Substituting an antibody Fv against a Flavobacterium TlpA family disulfide reductase

The target is a TlpA family protein disulfide reductase from Flavobacterium, and the binder is an antibody Fv made of a heavy and a light variable domain. The chosen site poses a mixed chemical problem. Its middle is a greasy patch on strands, which rewards nonpolar side chains, while its edges are helices and loops carrying amides, hydroxyls and charges. A binder has to cover the patch without stranding polar groups against it, and still find partners around the rim. Both the structures and the outcomes below are computed from predicted models of the interface; nothing here is measured.

Residues are numbered sequentially along each chain shown, with H: for the heavy chain and L: for the light chain. Residues without a prefix belong to the target.

Target sequence: MFINFWATWCPPCIAEMPSFQNLYANYQDKIIFLFVTTDSFEKANTFMNKENLTLPVYQSITNPPLEMESSTIPATFLIDKQGNIVLAKIGTANWNSDSFRGKLDQLLKK

Starting design: VH: QVQLVQSGAEVKKPGSSVKVSCKASGGTFSNYEVSWVRQAPGQGLEWMGGIIPSFDLVNYAQKFQGRVTITADESSAYMELSSLRSEDTAVYYCATDDLFLLIVAFDYWGQGTLVTVSS VL: DIQMTQSPSTLSASVGDRVTITCRASQNIYSSLAWYQQKPGKAPNLLIYKASSLYTGVPSRFSGSGSGTEFTLTISSLQPDDLATYYCQQSYWYNTFGQGTKVEVK

Predicted structure:
């Protein structure tokens, strides 16, 4: 399970979206992807349409603590079938790199 | 095997709201996404939105944004549709997708709840 | 929005016939397509997921094929129990159903 926390006002979040779109297209049938916004659902979907991105967005019903709101995104977590966090990344990354996809393929073998 | 049991049929006036429930019999909604899908008489299926109860995450079809609210607890999901019109007359289904089986489709369905909107 | 178009809208066939139903997506959905069967007064039942994977308990006369924008459901030898309405559904970007295909006996 792949979980990404993002917002439309977050330039580092936006910078990594193209790599997420490519990863989603290749792995969406092998991994659950949750793109969780701290914005309103409508604002986030409007952004996706404007940028021609097809990442399915979720809105959290329970907001994170206010002290975490602006300093912790983008934040990305990879969770295995047992519920263990096997990757935690704060900040931008290239999610479609050969190195990352290789690691992801190894984890899917488990 | 999870069985989905929905609340009973309802008759509503235009402009009112309806809240339909969906209960997981013999289990919980842990590890599931619960979606709401409606079907007007003689018409096709229409996805309205979904919730992942274990993470409190929701999404909505654009057509229903602003009118639909989906909530859940461990064993029940709820869909509330507001500002009802006669066009909202339909059977409303809850359906599940197991997040860990990676079927990425609706494998369990509730029996459906008929909502009739009439003056 | 990703739109799904099924054809035909209605199909008449005899028991034993090979039946094919097509579903067309407005954009590339890769293999994120499911097929459902619905009988009157009943909830839909999942037949096929991920374009070609047979759901557990579904008879082997049902098969799915395709990827990208073009998909086909095939019933190799139509049985009386297969008389129903069939829906395709994409799950690549949210969820969208086709308008349905009603299969009738003739």
């Amino acid at each position: 399970m792949f979980i990404n926390f993002w917002a439309t006002w977050c330039p580092p979040c936006i910078a990594e979206m193209p790599s997420f779109q490519n990863l989603y297209a290749n792995y969406q049938d092998k991994i659950i992807f949750l793109f969780v916004t701290t914005d309103s659902f409508e604002k986030a979907n409007t952004f996706m349409n404007k940028e021609n991105l097809t990442l399915p967005v979720y809105q959290s019903i329970t907001n994170p603590p206010l002290e975490m709101e602006s300093s912790t995104i983008p934040a990305t977590f990879l969770i295995d079938k047992q519920g263990n966090i096997v990757l935690a990344k704060i900040g931008t990354a290239n999610w479609n790199s050969d190195s990352f996809r290789g690691k992801l393929d190894q984890l899917l073998k488990k | 095997q999870v069985q989905l049991v929905q609340s009973g049929a309802e008759v509503k006036k235009p402009g009112s709201s309806v809240k339909v429930s969906c209960k997981a019999s013999g289990g919980t909604f842990s590890n599931y996404e619960v979606s709401w899908v409606r079907q007007a008489p003689g018409q096709g299926l229409e996805w309205m939105g979904g919730i992942i109860p274990s993470f409190d995450l929701v999404n909505y079809a654009q057509k229903f944004q602003g009118r639909v609210t989906i909530t859940a607890d461990e064993s029940s999901a709820y869909m509330e549709l507001s500002s009802l019109r006669s066009e909202d007359t339909a059977v409303y289904y809850c359906a599940t997708d197991d997040l860990f089986l990676l079927i990425v489709a609706f494998d369990y369905w509730g029996q459906g709840t008929l909502v009739t909107v009439s003056s | 929005d990703i739109q799904m178009t099924q054809s035909p809208s209605t199909l008449s066939a005899s028991v034993g016939d090979r039946v094919t139903i097509t579903c067309r997506a407005s954009q590339n959905i890769y293999s994120s397509l499911a097929w459902y069967q619905q009988k009157p007064g009943k909830a839909p039942n999942l037949l096929i997921y991920k374009a070609s994977s047979l759901y557990t308990g579904v008879p082997s006369r049902f098969s799915g094929s395709g990827s990208g924008t073009e998909f086909t459901l095939t019933i190799s030898s139509l049985q009386p129990d297969d008389l129903a309405t069939y829906y395709c559904q994409q799950s690549y970007w949210y969820n969208t159903f086709g308008q349905g295909t009603k299969v009738e006996v003739k």

In the starting model, H:Ile52 and H:Leu57 cover Leu34 and Tyr58, and H:Phe55 sits against Met1 and Ile3. H:Leu102 lies along Lys30, Ile31 and Ile32. On the light chain, L:Tyr92 meets the helix at Gln21 and Tyr24, L:Trp93 covers Thr54, Leu55 and Pro56, and L:Tyr94 reaches Phe41 and Asn45. Each design below changes one or two residues of the best design so far.

The first substitution is H:F55I, in CDR-H2. The phenylalanine rests its ring on Met1 and Ile3. H:F55I, when placed in the starting design, is predicted to shift binding to the target unfavorably, by a large margin, so the start remains the best design so far. The model no longer settles on a dependable placement for the variant. Isoleucine is still nonpolar but smaller and not aromatic, so it probably fills this spot less well.

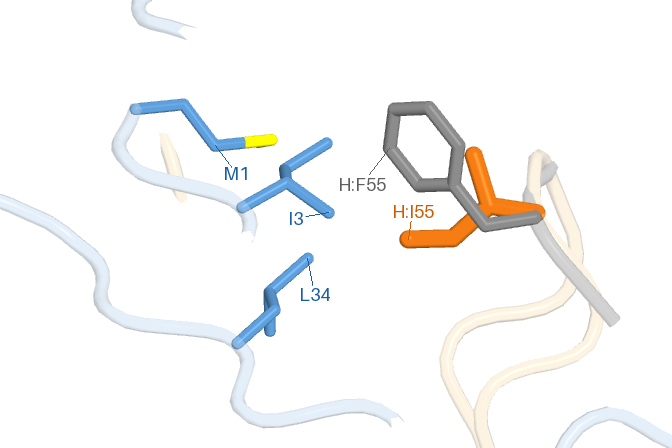
H:F55I laid onto the earlier design's pose, with the old side chain in gray, the new one in orange, and target residues Met1, Ile3 and Leu34 in blue. Here and below, any dashes link polar atoms that lie close in one sampled model; the discussion ignores those that don't recur across predictions.

The next design pairs H:I52P in CDR-H2 with L:Y94W in CDR-L3. H:Ile52 covers Leu34 and Tyr58. L:Tyr94 touches Phe41, Asn45 and Pro56, and its side chain hydrogen-bonds to Asn45 and to the backbone of Val57. The predicted affinity of this variant decreases strongly, and the start is kept. The model gives no trustworthy interface, so the two effects can't be separated. One plausible contributor is proline, a smaller and stiffer residue than the isoleucine it replaces.

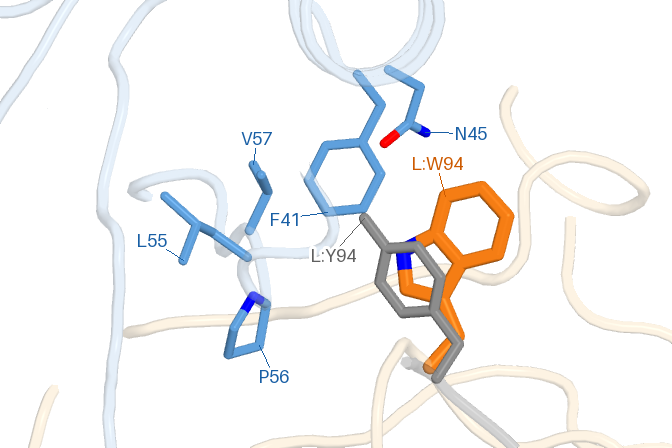
L:Y94W beside target residues Phe41, Asn45, Leu55, Pro56 and Val57.

Now two leucines change together: H:L57H in CDR-H2 and H:L102E in CDR-H3. H:Leu57 lies over Leu34, Val36, Tyr58 and Ser60, and H:Leu102 over Lys30, Ile31 and Ile32. Once H:L57H and H:L102E are introduced, the predicted interaction between this binder and the target weakens greatly, and the start stays in place. The variant's position on the target becomes uncertain. Both substitutions put a polar side chain where a nonpolar one had been, which likely costs favorable burial, though the pair doesn't show which matters more.

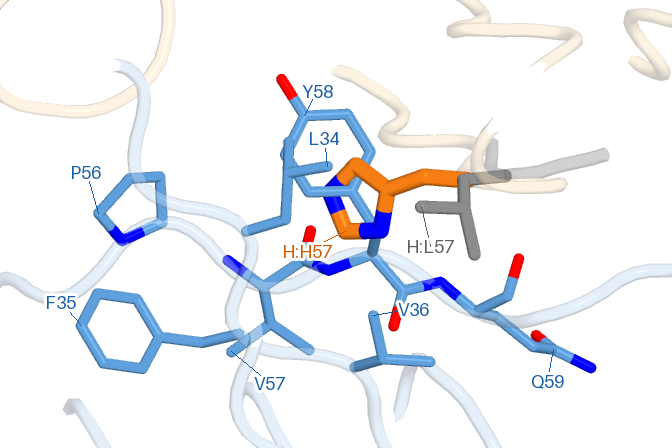
H:L57H laid onto the earlier design's pose, near target residues Leu34, Val36, Tyr58 and their neighbors.

The following design returns to CDR-H2 with H:I51Y and H:I52P. H:Ile51 makes only slight contact with Ile61, while its neighbor H:Ile52 covers Leu34 and Tyr58. Predicted binding change for H:I51Y with H:I52P: a large decrease, so the start is still the best design so far. Again the model can't place the binder with confidence. Proline's rigidity may disturb this loop, but the added bulk of tyrosine next door could equally be involved.

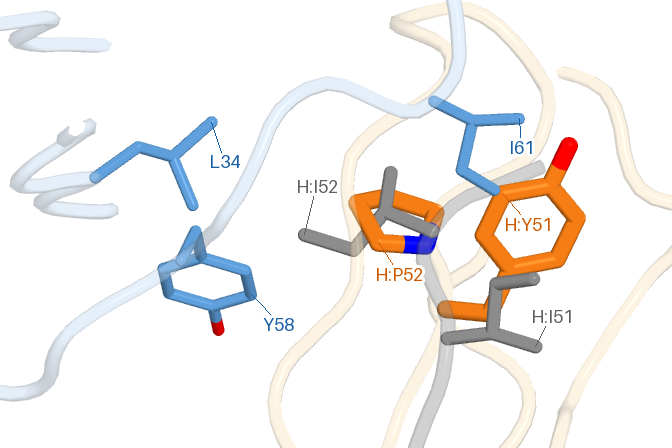
H:I51Y and H:I52P beside target residues Leu34, Tyr58 and Ile61.

Two gentler-looking substitutions come next: H:L102I and L:Y94H. H:Leu102 touches Lys30, Ile31 and Ile32; L:Tyr94 has the contacts with Phe41, Asn45, Pro56 and Val57 described above. Together, H:L102I and L:Y94H are predicted to shift binding unfavorably, and by a lot. The start is retained. No reliable interface emerges, so there are no new contacts to compare. Isoleucine preserves the nonpolar character at 102 but has a different shape, while histidine is smaller and more polar than tyrosine; either could contribute.

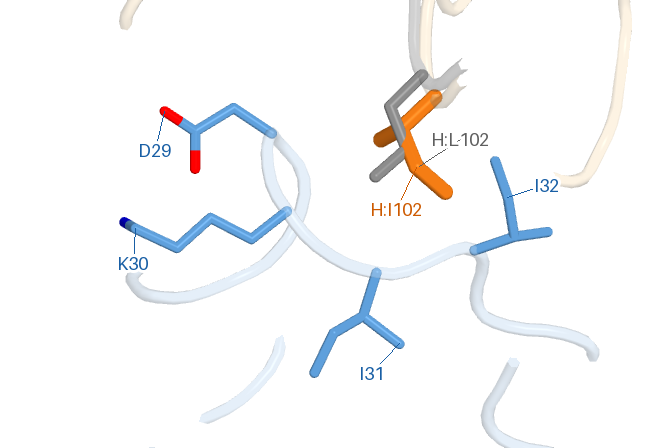
H:L102I beside target residues Asp29, Lys30, Ile31 and Ile32.

On the light chain, L:S32A in CDR-L1 is combined with L:Y92R in CDR-L3. The side chain of L:Ser32 hydrogen-bonds to Gln28. L:Tyr92 hydrogen-bonds to Gln21 through its side chain and to Tyr24 through its backbone, and it also lies against Tyr24 and Gln28. The predicted affinity of the variant decreases by a large amount, leaving the start as the best design so far. The modelled complex loses its definition. Alanine can't make the serine's hydrogen bond, and arginine brings a positive charge where an aromatic ring had been, so both changes are suspects.

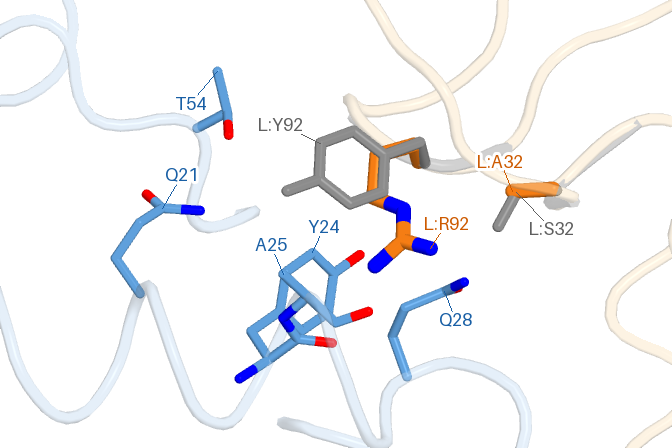
L:S32A and L:Y92R laid onto the earlier design's pose, near target residues Gln21, Tyr24 and Gln28.

Another pair joins H:D56G in CDR-H2 to L:W93Y in CDR-L3. H:Asp56 shares a backbone-to-backbone hydrogen bond with Ile61 and touches Ile61 and Thr62. L:Trp93 covers Thr54, Leu55 and Pro56. Once H:D56G and L:W93Y are introduced, the predicted interaction with the target strengthens greatly, and this variant becomes the best design so far. H:Gly56 keeps the backbone hydrogen bond but gives up its side-chain contacts, and L:Tyr93 covers the same three residues as before. These contacts don't explain so large a gain. Removing a negative charge from beside Ile61 may help, but the credit can't be divided between the two.

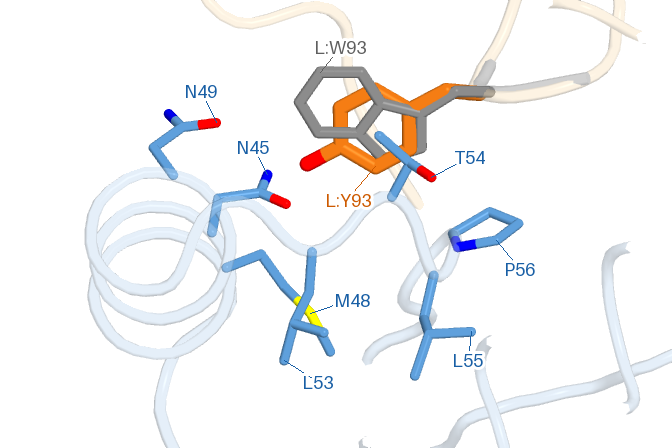
L:W93Y beside target residues Asn45, Met48, Asn49, Thr54, Leu55 and Pro56.

Building on that design, H:F100W and H:V104I both alter CDR-H3. H:Phe100 only grazes Lys81, and H:Val104 only grazes Gln28. Predicted binding change for H:F100W with H:V104I: an increase, and the pair is carried forward. H:Trp100 now lies against Met1, Asp80 and Lys81, and H:Ile104 reaches Asp29. Nearby, H:Leu99 gains contact with Met1 and loses Ile32. The larger side chains probably cover more of the target, though their separate shares remain unknown.

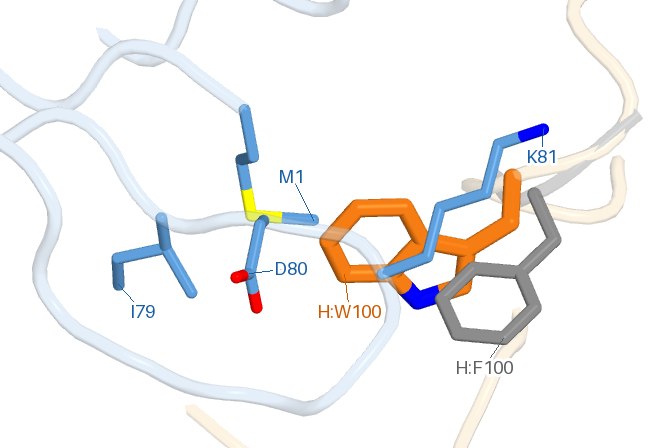
H:F100W beside target residues Met1, Ile79, Asp80 and Lys81.

In CDR-L3, L:Y93W restores the starting tryptophan and is joined by L:Y94D. In the best design so far, the side chain of L:Tyr93 hydrogen-bonds to Asn45 and Asn49, and the residue touches Thr54, Leu55 and Pro56. L:Tyr94 still holds its contacts with Phe41, Asn45, Pro56 and Val57. L:Y93W and L:Y94D, when placed together in this design, are predicted to shift binding unfavorably by a wide margin, and neither is kept. L:Trp93 meets Met48, Thr54 and Leu55, while L:Asp94 finds no lasting partner on the target. A small, negatively charged side chain is likely a poor substitute for tyrosine near Phe41, but the loss of L:Tyr93's hydrogen bonds may also count.

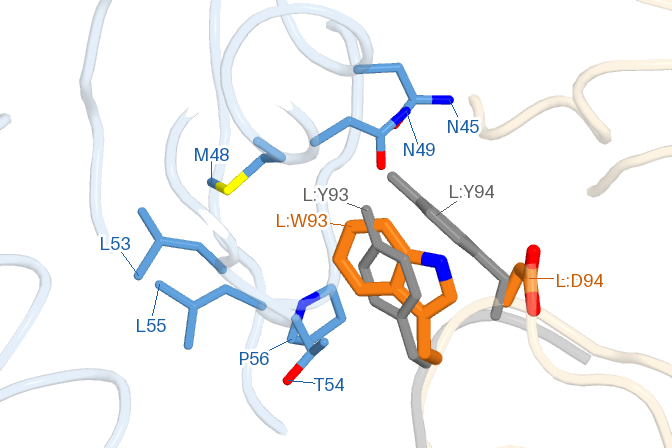
L:Y93W and L:Y94D beside target residues Asn45, Met48, Asn49, Thr54, Leu55 and Pro56.

A single substitution, H:L102W, revisits CDR-H3, where H:Leu102 touches Lys30, Ile31 and Ile32. The predicted affinity of the H:L102W variant decreases, and the leucine stays. The tryptophan keeps Ile32 and picks up Lys81, but loses Lys30 and Ile31. Its bulk probably doesn't fit where the leucine lay.

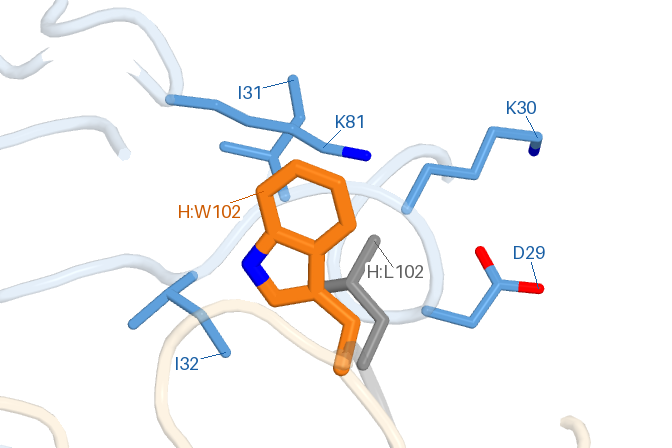
H:L102W beside target residues Lys30, Ile31, Ile32 and Lys81.

Two tyrosines of CDR-L3 change next: L:Y92D and L:Y94F. L:Tyr92 bonds to Gln21 and Tyr24 and lies against Tyr24 and Gln28; L:Tyr94 touches Phe41, Asn45 and Pro56, with hydrogen bonds to Asn45 and to the backbone of Val57. Once L:Y92D and L:Y94F are introduced, the predicted interaction with the target weakens, so both tyrosines remain. L:Asp92 keeps the backbone bond to Tyr24 and adds side-chain bonds to Tyr24 and Thr54, but loses Gln21 and Gln28. L:Phe94 retains only Phe41. L:Tyr30 gains contacts with Gln21, Tyr24 and Gln28, which evidently don't compensate in the prediction. Trading an aromatic ring for a small charged group at 92 may be part of the cost, but the pair leaves this open.

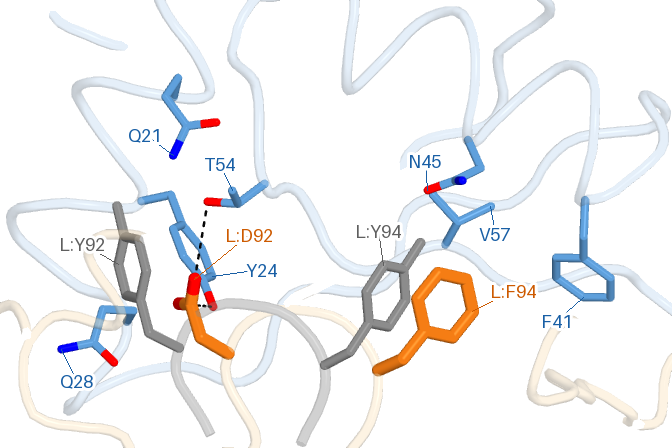
L:Y92D and L:Y94F beside target residues Gln21, Tyr24, Gln28, Phe41, Asn45, Thr54 and Val57.

H:L57E tests the center of the greasy patch alone. H:Leu57 covers Leu34, Val36, Tyr58 and Ser60. Predicted binding change for H:L57E: a large decrease, and the leucine is retained. The model loses any firm placement of the binder. A negative charge facing Leu34 and Val36 is the likely problem, since those residues offer it no polar partner.

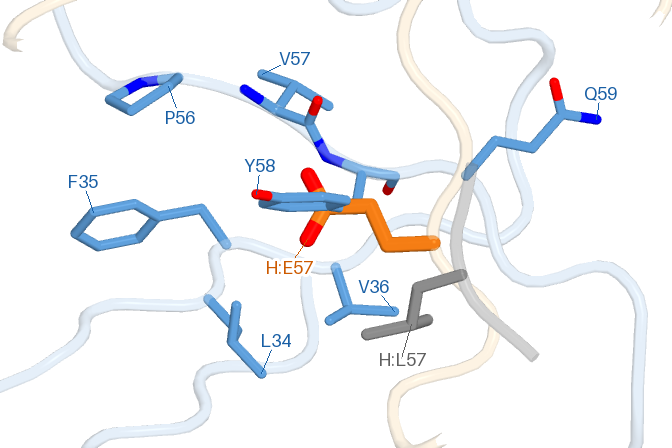
H:L57E laid onto the earlier design's pose, near target residues Leu34, Val36 and Tyr58.

The same heavy-chain position changes again in H:L57Y, this time with L:Y92I. H:Leu57 has the four contacts just listed, and L:Tyr92 keeps its place against Tyr24 and Gln28, with its bond to Gln21. With H:L57Y and L:Y92I in place, predicted binding stays about where it was, and the best design so far is unchanged. H:Tyr57 touches the same four residues as the leucine. L:Ile92 keeps Tyr24 and Gln28 but loses the bond to Gln21. Both replacements are large and uncharged, which may be why they are tolerated together, though opposing effects could also cancel.

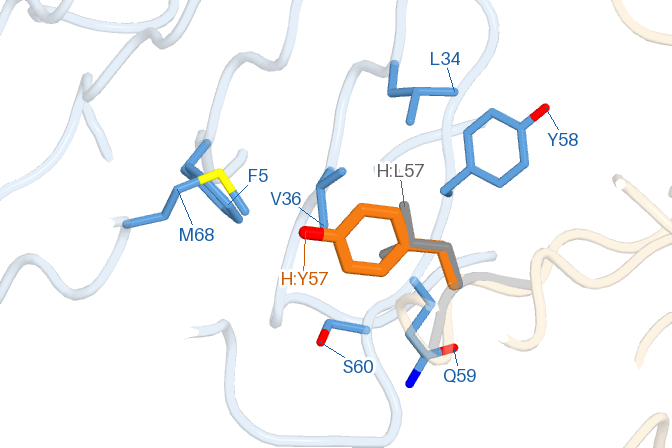
H:L57Y beside target residues Leu34, Val36, Tyr58 and Ser60.

L:Y94L is made alone in CDR-L3. L:Tyr94 touches Phe41, Asn45 and Pro56, and its side chain bonds to Asn45 and to the backbone of Val57. The predicted affinity of the L:Y94L variant increases, making it the best design so far. L:Leu94 keeps only Phe41. Elsewhere, the backbone of H:Phe55 gains a hydrogen bond to Thr62, L:Tyr92 gains one to Thr54, and H:Ile104 reaches Ile32, while H:Asn59 loses its bond to the backbone of Val57. A nonpolar leucine plausibly suits Phe41, but the contacts lost and gained don't fully account for the improvement.

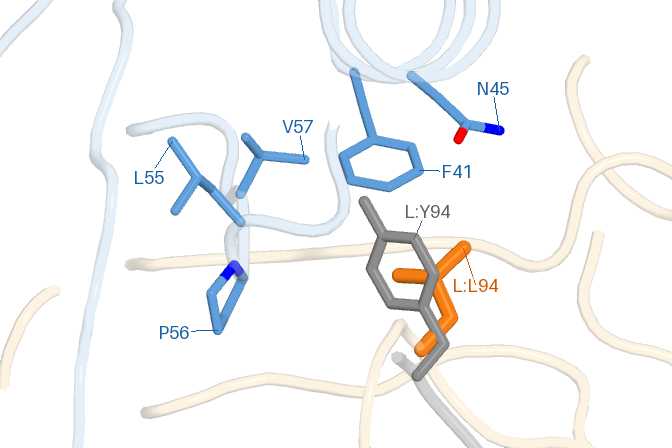
L:Y94L beside target residues Phe41, Asn45, Leu55, Pro56 and Val57.

One more pair, H:L102Y and L:Y30L, touches CDR-H3 and CDR-L1. H:Leu102 lies over Lys30, Ile31 and Ile32, and L:Tyr30 against Ala25. H:L102Y and L:Y30L are predicted to shift binding unfavorably, and the best design so far stands. H:Tyr102 keeps all three contacts, and L:Leu30 keeps Ala25 and adds Gln28. H:Ile104 loses Ile32, a small clue at most; the contacts don't explain this result.

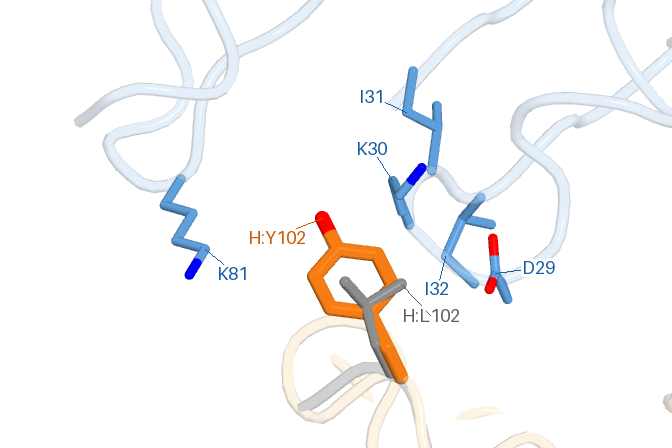
H:L102Y beside target residues Lys30, Ile31, Ile32 and Lys81.

The overall best is therefore the design that gained L:Y94L. It differs from the start by H:D56G, H:F100W, H:V104I, L:W93Y and L:Y94L, and its predicted binding is far better than the start's.

Best design: VH: QVQLVQSGAEVKKPGSSVKVSCKASGGTFSNYEVSWVRQAPGQGLEWMGGIIPSFGLVNYAQKFQGRVTITADESSAYMELSSLRSEDTAVYYCATDDLWLLIIAFDYWGQGTLVTVSS VL: DIQMTQSPSTLSASVGDRVTITCRASQNIYSSLAWYQQKPGKAPNLLIYKASSLYTGVPSRFSGSGSGTEFTLTISSLQPDDLATYYCQQSYYLNTFGQGTKVEVK

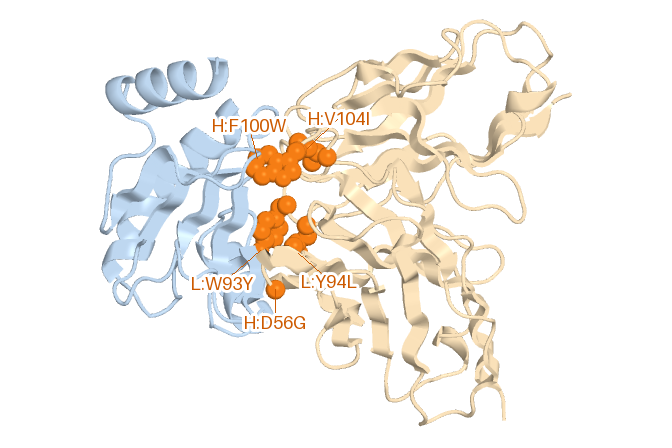
The whole complex, with the target in pale blue, the binder in pale orange, and the side chains that differ from the start as orange spheres.

What does this target want from a binder? The predictions favor a nonpolar core from CDR-H2. Phenylalanine at H:55 serves Met1 and Ile3 better than isoleucine, and H:57 wants a large, uncharged side chain over Leu34 and Val36: leucine works, tyrosine seems tolerated, and glutamate is strongly disfavored. Isoleucine at H:52 is best left alone, since both designs with proline there fare badly, though each carries a second change. Glycine at H:56 keeps the backbone bond to Ile61 and belongs to a favorable pair.

In CDR-H3, leucine at H:102 is the safest choice beside Lys30, Ile31 and Ile32. Tryptophan alone is worse there, and isoleucine, glutamate and tyrosine all appear in weaker pairs. Tryptophan at H:100 and isoleucine at H:104 are favored together, extending contact toward Lys81 and the loop near Ile32.

In CDR-L3, L:92 appears to want a sizable uncharged side chain against Tyr24, as the designs with arginine and aspartate there both lose ground. Tyrosine at L:93 can pair with Asn45 while covering Thr54 and Leu55. Leucine at L:94, against Phe41, is the one replacement there favored on its own; tryptophan, histidine, aspartate and phenylalanine appear only in weaker pairs. Above all, the predictions advise against putting charge into the greasy center, and against judging a substitution by its number of contacts alone.